Antibody substitutions at the surface of an ester cyclase

An arginine on a loop of the target, an ester cyclase from Pseudomonadota, lay between two light-chain loops of the starting antibody Fv. All structures and binding outcomes described here were computational predictions, not measurements.

Target sequence: MSPNLADLYSDYIACLNAQDWENLGHFVHPDVVHNAKPLGLHGYRSMLEADYRAIPDLRFAIEFLVIDPPKLAARLAFNCTPVGEFLGLAVNGTRISFAENVFYAFEDGRIREVWSVIDKVAIEAQLRSA

Starting Fv: VH: QVQLVQSGAEVKKPGASVKVSCKASGYTFKASSMNWMRQAPGQGLEWMGWINPANGYATYADKFQGRVTFTLDTSISTAYMELSRLRSDDTAVYYCARDYEIVEFNVEVIDIWGQGTLVTVSS VL: DVVMTQSPLSLPVTLGQPASISCRSSQSLLLVNGLNYLHWYLQKPGQSPQLLIYLASNRASGVPDRFSGSGSGTDFTLKISRVEAEDVGVYYCMQDIKLPDTFGQGTKLEIK

Predicted structure:
Amino acid sequence: MSPNLADLYSDYIACLNAQDWENLGHFVHPDVVHNAKPLGLHGYRSMLEADYRAIPDLRFAIEFLVIDPPKLAARLAFNCTPVGEFLGLAVNGTRISFAENVFYAFEDGRIREVWSVIDKVAIEAQLRSA
Amino acid sequence: QVQLVQSGAEVKKPGASVKVSCKASGYTFKASSMNWMRQAPGQGLEWMGWINPANGYATYADKFQGRVTFTLDTSISTAYMELSRLRSDDTAVYYCARDYEIVEFNVEVIDIWGQGTLVTVSS
Amino acid sequence: DVVMTQSPLSLPVTLGQPASISCRSSQSLLLVNGLNYLHWYLQKPGQSPQLLIYLASNRASGVPDRFSGSGSGTDFTLKISRVEAEDVGVYYCMQDIKLPDTFGQGTKLEIK
């Protein structure tokens, strides 16, 4: 059993929140697959950079974790203001609050595969009612 | 001790540009977004936009879009605001101010402001 | 843009007496997370603004407990239980639920 997969994941989230892309490879496997797409580390970084371009105040907050090594599931909370297209939705500078439910498989202490779901219906409802 | 120190007062003619600097100290510059506000003499406060120092992405209030540019020099922890095609109604005190993370609520709030930079536009 | 309306715009107060400032927004500042994105600032004479209250009701660090904020949705109130000489200045409410961030017109608090 990894002595502390929760601490490793917390360090990964800190890396994302710092936008510390030079160190992303400490947490993410070179051959990482995201939602069945073999992005690799380069593609994974490009995805994150695009997210921050669309949502400059993006911040990942861990609400809770479920851990069964080498697997980890996280519920992530977000409170942010999209300024570019997000999830194919038109945006209008309205702050939104939503969650992401995500599963990870780790290999050699690095994220090897990611299954992510974001509640797009909840986001769309907030954007519509603004 | 967190501090934002801005460049000195400027006098400009209509049509010119002005660039105001804002040097940060006492915190991790890349960790907090930088906002810009202005206050015309005897008037209230007006938000001009903000920039994320970790990636350089800026968002501008529509009123200033096309005339204002925010830039950074992260090596010296300094933010810049440049306003072009100045008009007399751009006479104001310009402020930089950082966002501060309130971890308890997972939100950021503007907490620390620079001392302000008076820009006077007169013909 | 979200319009922030303060009242009164001028507030003369006797030292030691309470003061109350109202702020109304043109749309709800309450997000689905249960938080109101409304903040209060004080600009003392000759100074830059300082944060007093964030998220409607939370005092910023170092702010005396005679300051309190309340309200939700579109109606918010800042109260000072006993006005002191150092409280003189212009009070602003500000919203950051929808871009652009917007401020109220300000309430100038003066000692009678």
């Amino acid at each position: 059993m990894s002595p502390n997969l929760a601490d490793l994941y917390s360090d990964y989230i800190a890396c994302l929140n710092a936008q510390d892309w030079e160190n992303l490879g400490h947490f993410v496997h070179p051959d990482v697959v995201h939602n069945a797409k073999p992005l690799g580390l380069h593609g994974y970084r490009s995805m994150l950079e695009a997210d921050y371009r669309a949502i400059p105040d993006l911040r990942f907050a861990i609400e809770f974790l479920v851990i069964d090594p080498p697997k980890l599931a996280a519920r992530l909370a977000f409170n942010c203001t999209p300024v570019g297209e997000f999830l194919g939705l038109a945006v209008n500078g309205t702050r939104i609050s939503f969650a992401e439910n995500v599963f990870y498989a780790f290999e050699d202490g690095r994220i090897r595969e990611v299954w992510s779901v974001i509640d797009k219906v909840a986001i769309e409802a907030q954007l519509r009612s603004a | 001790q967190v501090q934002l120190v801005q460049s000195g007062a400027e006098v400009k003619k209509p049509g010119a540009s002005v660039k105001v600097s804002c040097k940060a100290s006492g915190y991790t510059f890349k960790a907090s977004s930088m906002n810009w506000m202005r206050q015309a003499p005897g008037q209230g406060l007006e938000w001009m936009g903000w920039i994320n120092p970790a990636n350089g992405y800026a968002t501008y209030a529509d009123k200033f879009q096309g005339r204002v540019t925010f830039t950074l020099d992260t090596s010296i922890s300094t933010a810049y605001m440049e306003l072009s095609r100045l008009r007399s109604d751009d006479t104001a005190v310009y402020y930089c101010a950082r966002d501060y993370e309130i971890v308890e609520f997972n939100v950021e709030v503007i907490d620390i402001w620079g001392q302000g930079t008076l820009v006077t536009v007169s013909s | 843009d979200v319009v922030m309306t303060q009242s009164p715009l001028s507030l003369p107060v006797t030292l030691g007496q309470p003061a109350s400032i109202s702020c109304r927004s043109s749309q709800s500042l309450l997000l689905v997370n249960g938080l109101n994105y409304l903040h209060w600032y004080l600009q003392k004479p000759g100074q830059s603004p300082q944060l007093l209250i964030y998220l409607a009701s939370n005092r910023a660090s170092g702010v005396p407990d005679r300051f309190s904020g309340s309200g939700s949705g579109t109606d918010f109130t800042l109260k000072i239980s006993r006005v002191e000489a150092e409280d003189v200045g212009v009070y602003y409410c500000m919203q950051d639920i929808k871009l652009p961030d917007t401020f109220g017109q300000g309430t100038k608090l003066e000692i009678k």

Numbering is sequential along each chain and follows no antibody scheme. Binder residues are marked heavy or light, and all others, including that arginine, Arg95, belong to the target. Each design was made from the incumbent, the best design so far, and its substitutions were carried forward only if it ranked higher.

1. With heavy Ser32→Tyr, predicted binding held steady. Neither the small serine nor the large aromatic ring made a lasting target contact from this CDR-H1 position, which probably explains the indifference to size. The starting Fv remained the incumbent.

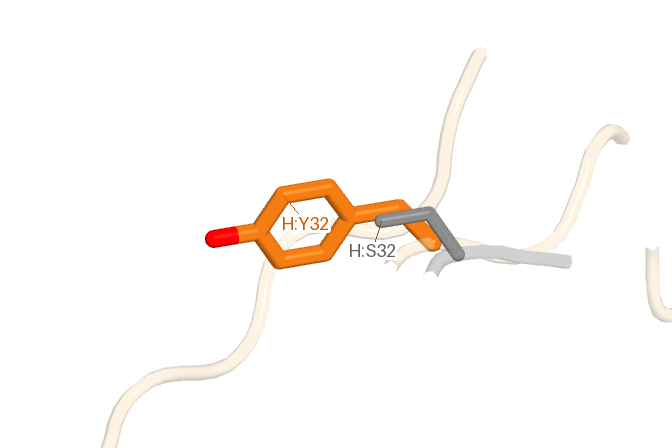
Heavy Ser32→Tyr is shown with the old side chain in gray and the new in orange, with no target residue (blue in close-ups) near enough to draw. These views use one predicted model apiece and draw its polar contacts as dashes; only those that persist from model to model count as bonds in the text.

2. The next design carried light Asn33→Ser and was predicted to be a far looser binder than the incumbent. In CDR-L1, the asparagine had hydrogen-bonded to Asn79 and rested against Ser97. Serine may have been too short to reach Asn79, but the complex could not be modelled reliably, so its contacts were unknown.

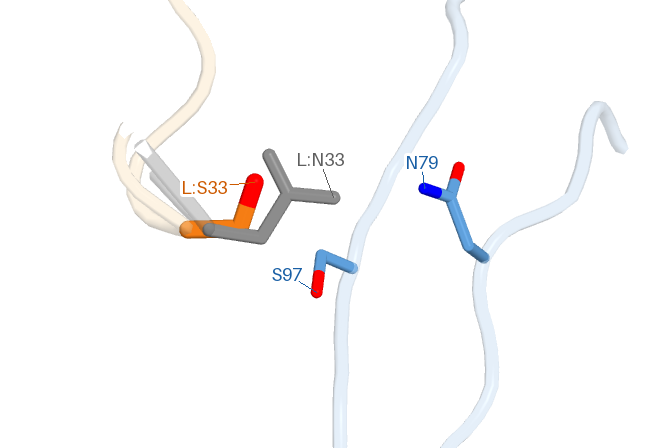
Light Asn33→Ser is shown with target Asn79 and Ser97.

3. For light Leu99→Val, the prediction was greatly weakened binding. The CDR-L3 leucine had lain against Thr81 and Gly93 and shared a backbone-to-backbone hydrogen bond with Gly93. Valine branches right beside the backbone and might have disturbed that pairing, although no dependable model of the complex emerged to confirm this.

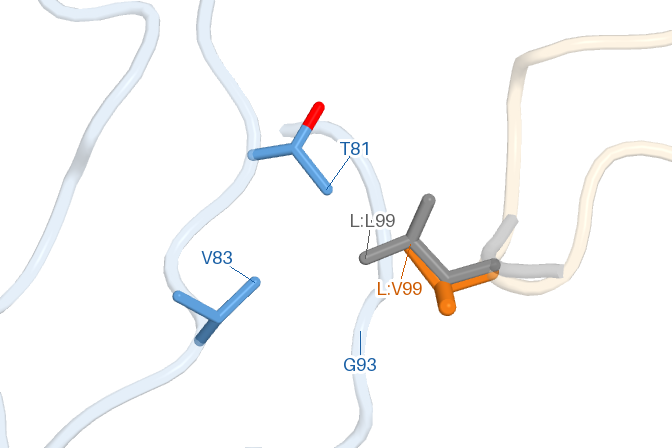
Light Leu99→Val is shown with target Thr81, Val83 and Gly93.

4. The heavy Asn106→Ser substitution was neutral for predicted affinity. Both residues hydrogen-bonded to Asn79 through the CDR-H3 backbone. A main-chain bond can survive a change of side chain, which was the likely reason for the tolerance here.

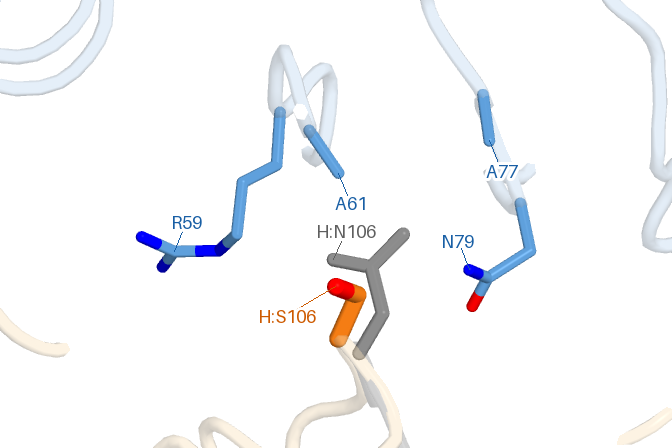
Heavy Asn106→Ser is shown with target Arg59, Ala61, Ala77 and Asn79.

5. With heavy Glu108→Tyr introduced, computed affinity rose. The CDR-H3 glutamate had only grazed Arg59, despite their opposite charges, whereas tyrosine packed against it. Elsewhere, heavy Thr59 gained contact with Val83, and light Lys98 formed hydrogen bonds to Thr94 and the Asn92 backbone. The gain could have come from the ring, these distant adjustments or removal of the glutamate. This design became the incumbent.

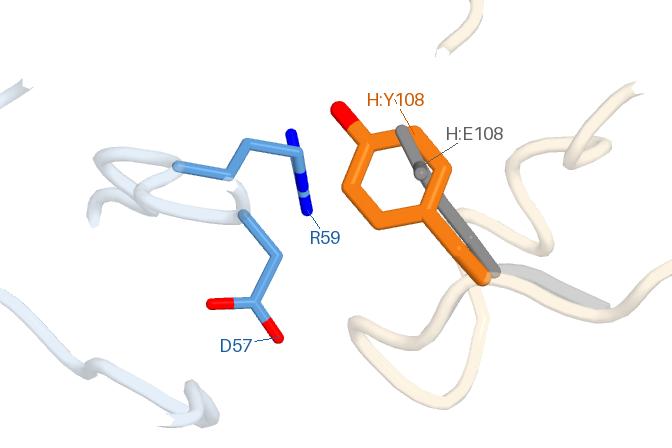
Heavy Glu108→Tyr is shown with target Asp57 and Arg59.

6. With heavy Tyr108→Arg, modelled binding stayed about the same. Arginine scarcely reached Arg59, and the contacts of heavy Thr59 with Val83 and light Lys98 with Asn92 disappeared. Since these losses cost little, the previous gain perhaps owed more to removing glutamate than to adding a ring. The incumbent kept its tyrosine.

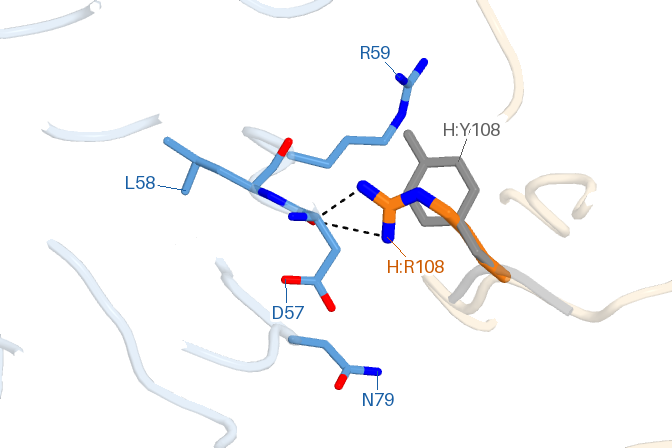
Heavy Tyr108→Arg is shown with target Asp57, Leu58, Arg59 and Asn79.

7. Light Leu31→Phe came next and gave a much looser predicted binder. The CDR-L1 leucine had fitted against Arg95, Ile96 and Ser97. Phenylalanine kept these neighbours and added Asn79, but heavy Asn106 lost its backbone bond to Asn79, and light Asp96 lost its salt bridge to Arg95. The bulkier ring seemed to gain packing at the expense of more valuable polar interactions.

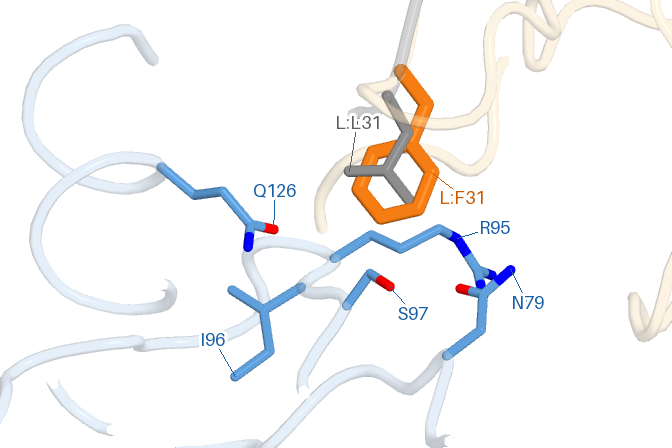
Light Leu31→Phe is shown with target Asn79, Arg95, Ile96, Ser97 and Gln126.

8. For light Asp96→Pro, the computed result was far weaker binding. Proline preserved the hydrogen bond from the CDR-L3 backbone to Arg95 but, lacking a charge, could not replace the salt bridge. It may also have constrained the loop. Still, this design and the previous one both lost that bridge and both fell sharply, suggesting that the charge pair mattered.

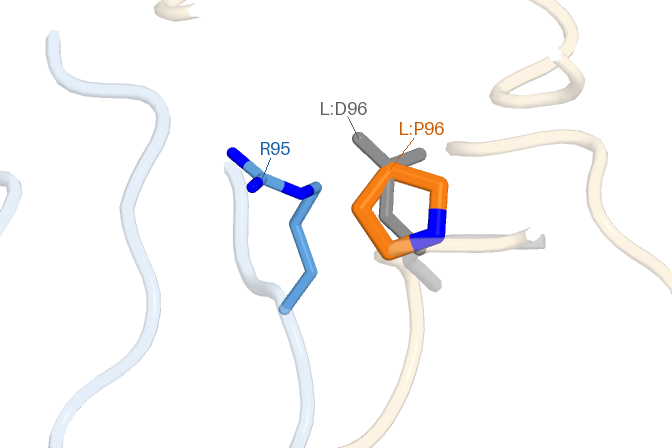
Light Asp96→Pro is shown with target Arg95.

9. The paired substitutions heavy Ala54→Gln + light Asn33→His reduced predicted affinity. In CDR-H2, glutamine kept alanine's contact with Gln19 and added a hydrogen bond to the Ala18 backbone. In CDR-L1, histidine leaned on Ser97, where the incumbent's asparagine had only brushed Asn79 and Ser97. These contacts did not explain the decline, and neither substitution could be blamed alone.

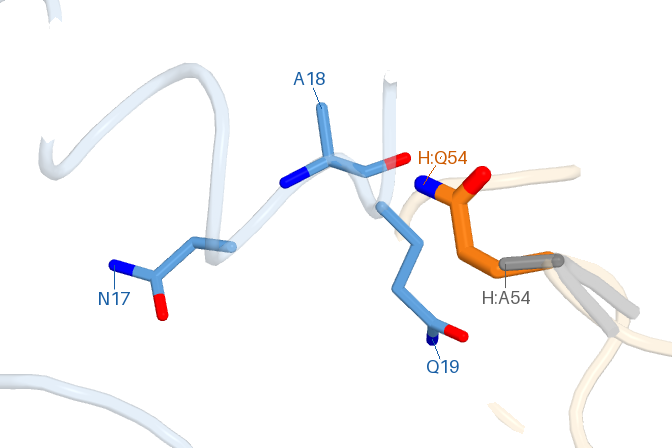
Heavy Ala54→Gln is shown with target Asn17, Ala18 and Gln19.

10. With heavy Val107→Thr introduced, expected affinity increased. Threonine has nearly the shape of valine, with a hydroxyl in place of a methyl group. The CDR-H3 valine had made marginal contact with Asn79, and threonine did so with both Asn79 and Arg95. A hydroxyl plausibly suited these polar neighbours better, though such faint contacts left the cause uncertain. This design became the incumbent.

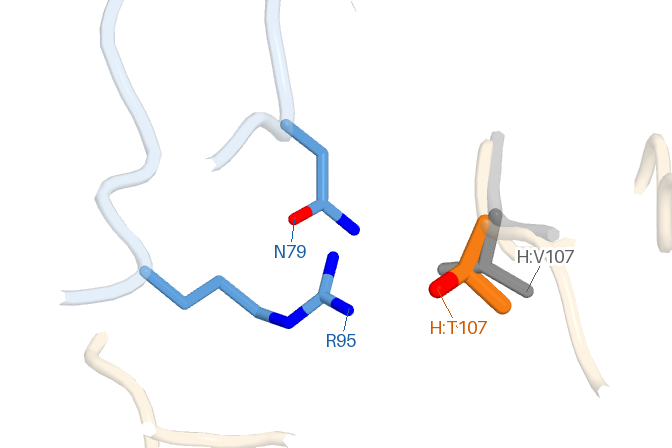
Heavy Val107→Thr is shown with target Asn79 and Arg95.

11. With heavy Tyr57→Val, predicted binding was essentially unchanged. The CDR-H2 tyrosine had packed against Tyr52 and Arg53 on a target helix and hydrogen-bonded to Arg53, while valine merely skimmed that arginine. Contacts that looked substantial thus appeared to contribute little on balance. Tyrosine stayed in the incumbent.

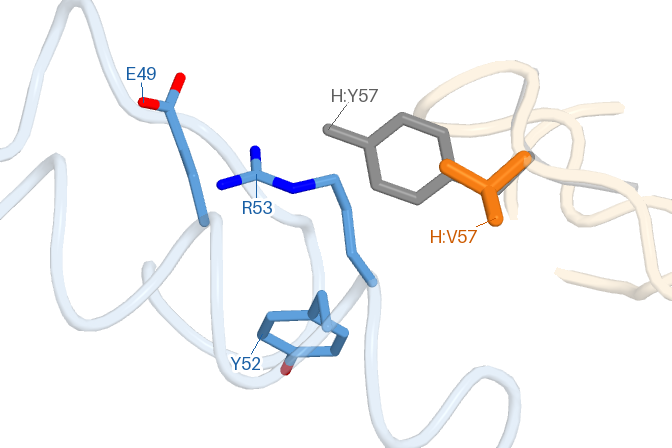
Heavy Tyr57→Val is shown with target Glu49, Tyr52 and Arg53.

12. The design combining heavy Ser33→Met + heavy Asp99→Asn was predicted to bind more tightly than the incumbent. In CDR-H1, serine had made no stable target contact, whereas the longer, flexible methionine reached Pro56 and Asp57. Heavy position 99, in CDR-H3, had no lasting contact before or after, and light Lys98 lost its bond to the Asn92 backbone. The new packing was a plausible cause, but removing a charge could also have helped, and the two were never separated. Both entered the incumbent.

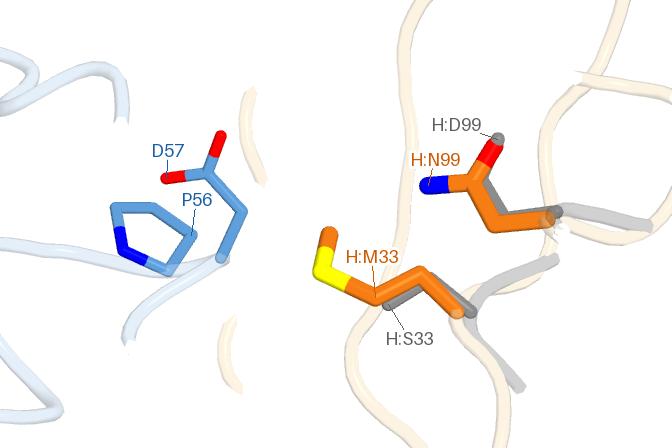
Heavy Ser33→Met + heavy Asp99→Asn are shown with target Pro56 and Asp57.

13. For light Leu99→Asp, the prediction was binding on a par with the incumbent. Aspartate gave up Thr81 but retained the packing and backbone bond with Gly93. Heavy Tyr108 left Arg59 and hydrogen-bonded to Asp57 and Arg95, while light Ile97 stopped packing against Arg95. Aspartate and leucine both branch one carbon farther out than valine, so shape near the backbone may have mattered more than hydrophobicity. Leucine was retained.

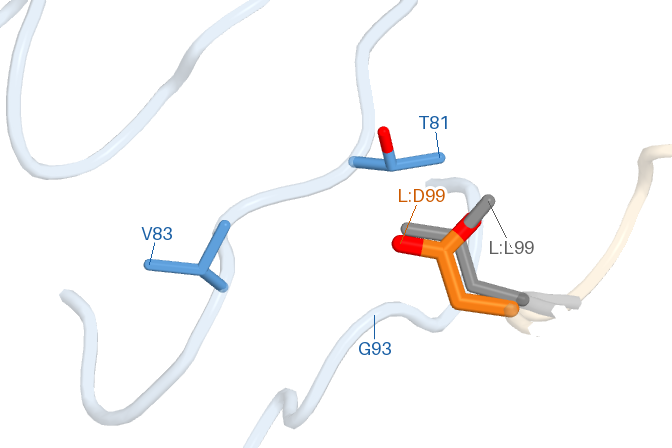
Light Leu99→Asp is shown with target Thr81, Val83 and Gly93.

14. The light Asn33→Asp substitution enhanced modelled affinity. A glancing contact with Asn79 and Ser97 gave way to a hydrogen bond with Asn79. Heavy Thr107 also gained a hydrogen bond to Arg95, heavy Tyr108 moved from Arg59 to pack and bond with Asp57, and light Ile97 lost its packing against Arg95. Unlike serine or histidine, aspartate preserves asparagine's shape, and its carboxylate is a strong hydrogen-bond acceptor, a combination that probably suited Asn79. This design became the incumbent.

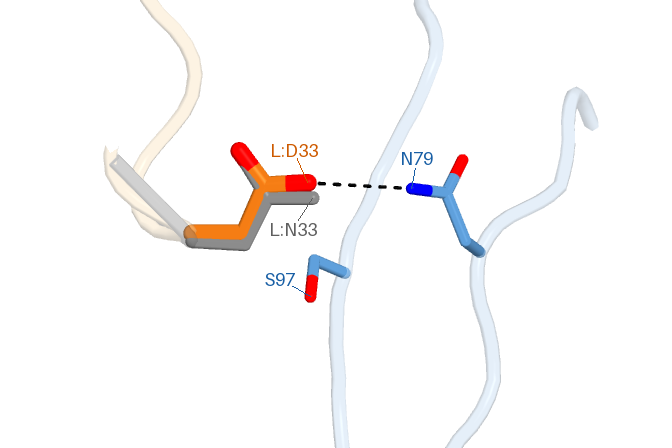
Light Asn33→Asp is shown with target Asn79 and Ser97.

15. With light Ile97→Val introduced, computed affinity held steady. The main-chain hydrogen bond between this CDR-L3 residue and Arg95 persisted, consistent with a position that worked chiefly through its backbone. Light Leu31 lost its packing against Ile96 and Ser97 at no evident cost. The incumbent kept isoleucine.

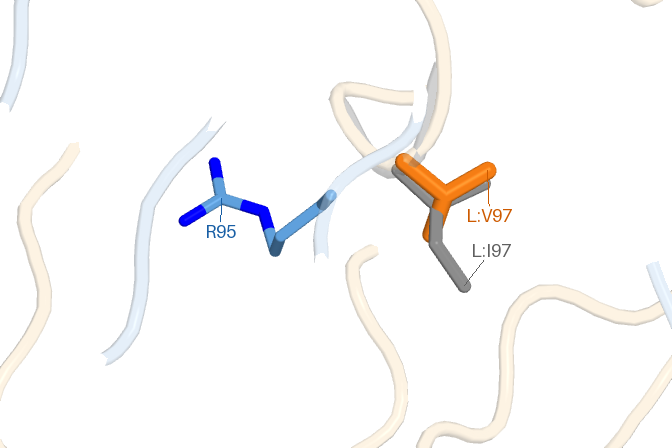
Light Ile97→Val is shown with target Arg95.

16. With heavy Asn55→Leu, predicted binding weakened. The CDR-H2 asparagine had both packed against Gln19 and hydrogen-bonded to it. Leucine touched Gln19 and Tyr52 but had no polar group for that bond, and heavy Tyr57 lost its own contact with Tyr52. The new nonpolar contact apparently did not make up for the amide, so the incumbent stood.

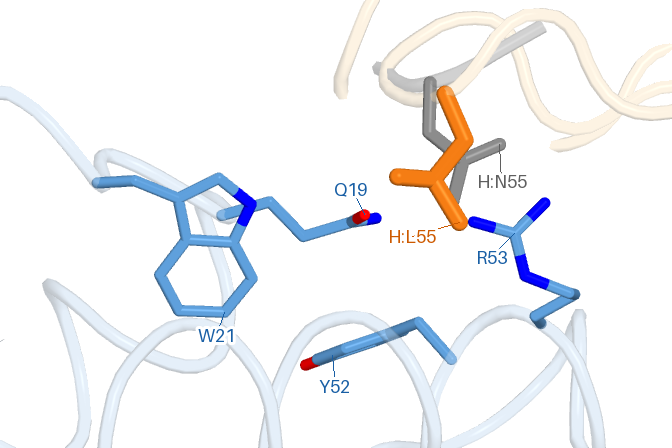
Heavy Asn55→Leu is shown with target Gln19, Trp21, Tyr52 and Arg53.

The best design overall was design 14, carrying heavy Ser33→Met + heavy Asp99→Asn + heavy Val107→Thr + heavy Glu108→Tyr + light Asn33→Asp. It was predicted to bind far better than the starting Fv, and its interface was modelled with confidence.

Final Fv: VH: QVQLVQSGAEVKKPGASVKVSCKASGYTFKASMMNWMRQAPGQGLEWMGWINPANGYATYADKFQGRVTFTLDTSISTAYMELSRLRSDDTAVYYCARNYEIVEFNTYVIDIWGQGTLVTVSS VL: DVVMTQSPLSLPVTLGQPASISCRSSQSLLLVDGLNYLHWYLQKPGQSPQLLIYLASNRASGVPDRFSGSGSGTDFTLKISRVEAEDVGVYYCMQDIKLPDTFGQGTKLEIK

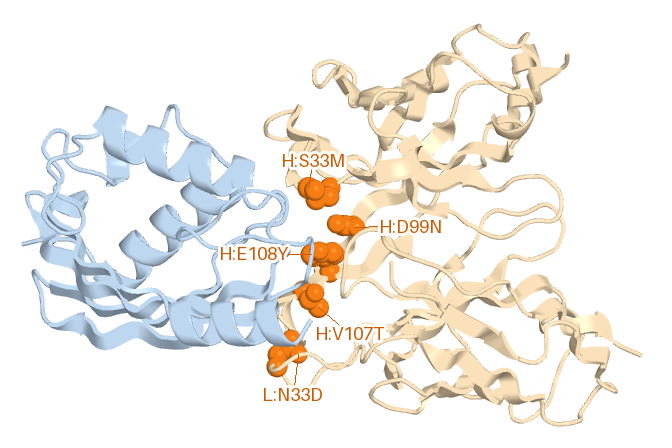
The whole final complex is shown with the target in pale blue, the binder in pale orange and the side chains that differ from the start as orange spheres.

The predictions favored a binder that surrounded Arg95 and Asn79 with well-fitted polar groups: aspartate at light 96 for the salt bridge, aspartate at light 33 for Asn79, and threonine at heavy 107, with leucine packing alongside at light 31. Heavy 108 did better with tyrosine than glutamate, although arginine served about as well as tyrosine. Farther along the site, they favored asparagine at heavy 55 for Gln19, and methionine at heavy 33 against Pro56, tested only together with asparagine at heavy 99.

Positions that bonded through their backbone allowed some freedom, accepting serine at heavy 106, valine at light 97 and aspartate at light 99. The changes to avoid, according to the predictions, were phenylalanine at light 31, serine at light 33, proline at light 96, valine at light 99, leucine at heavy 55, and the pairing of heavy Gln54 with light His33.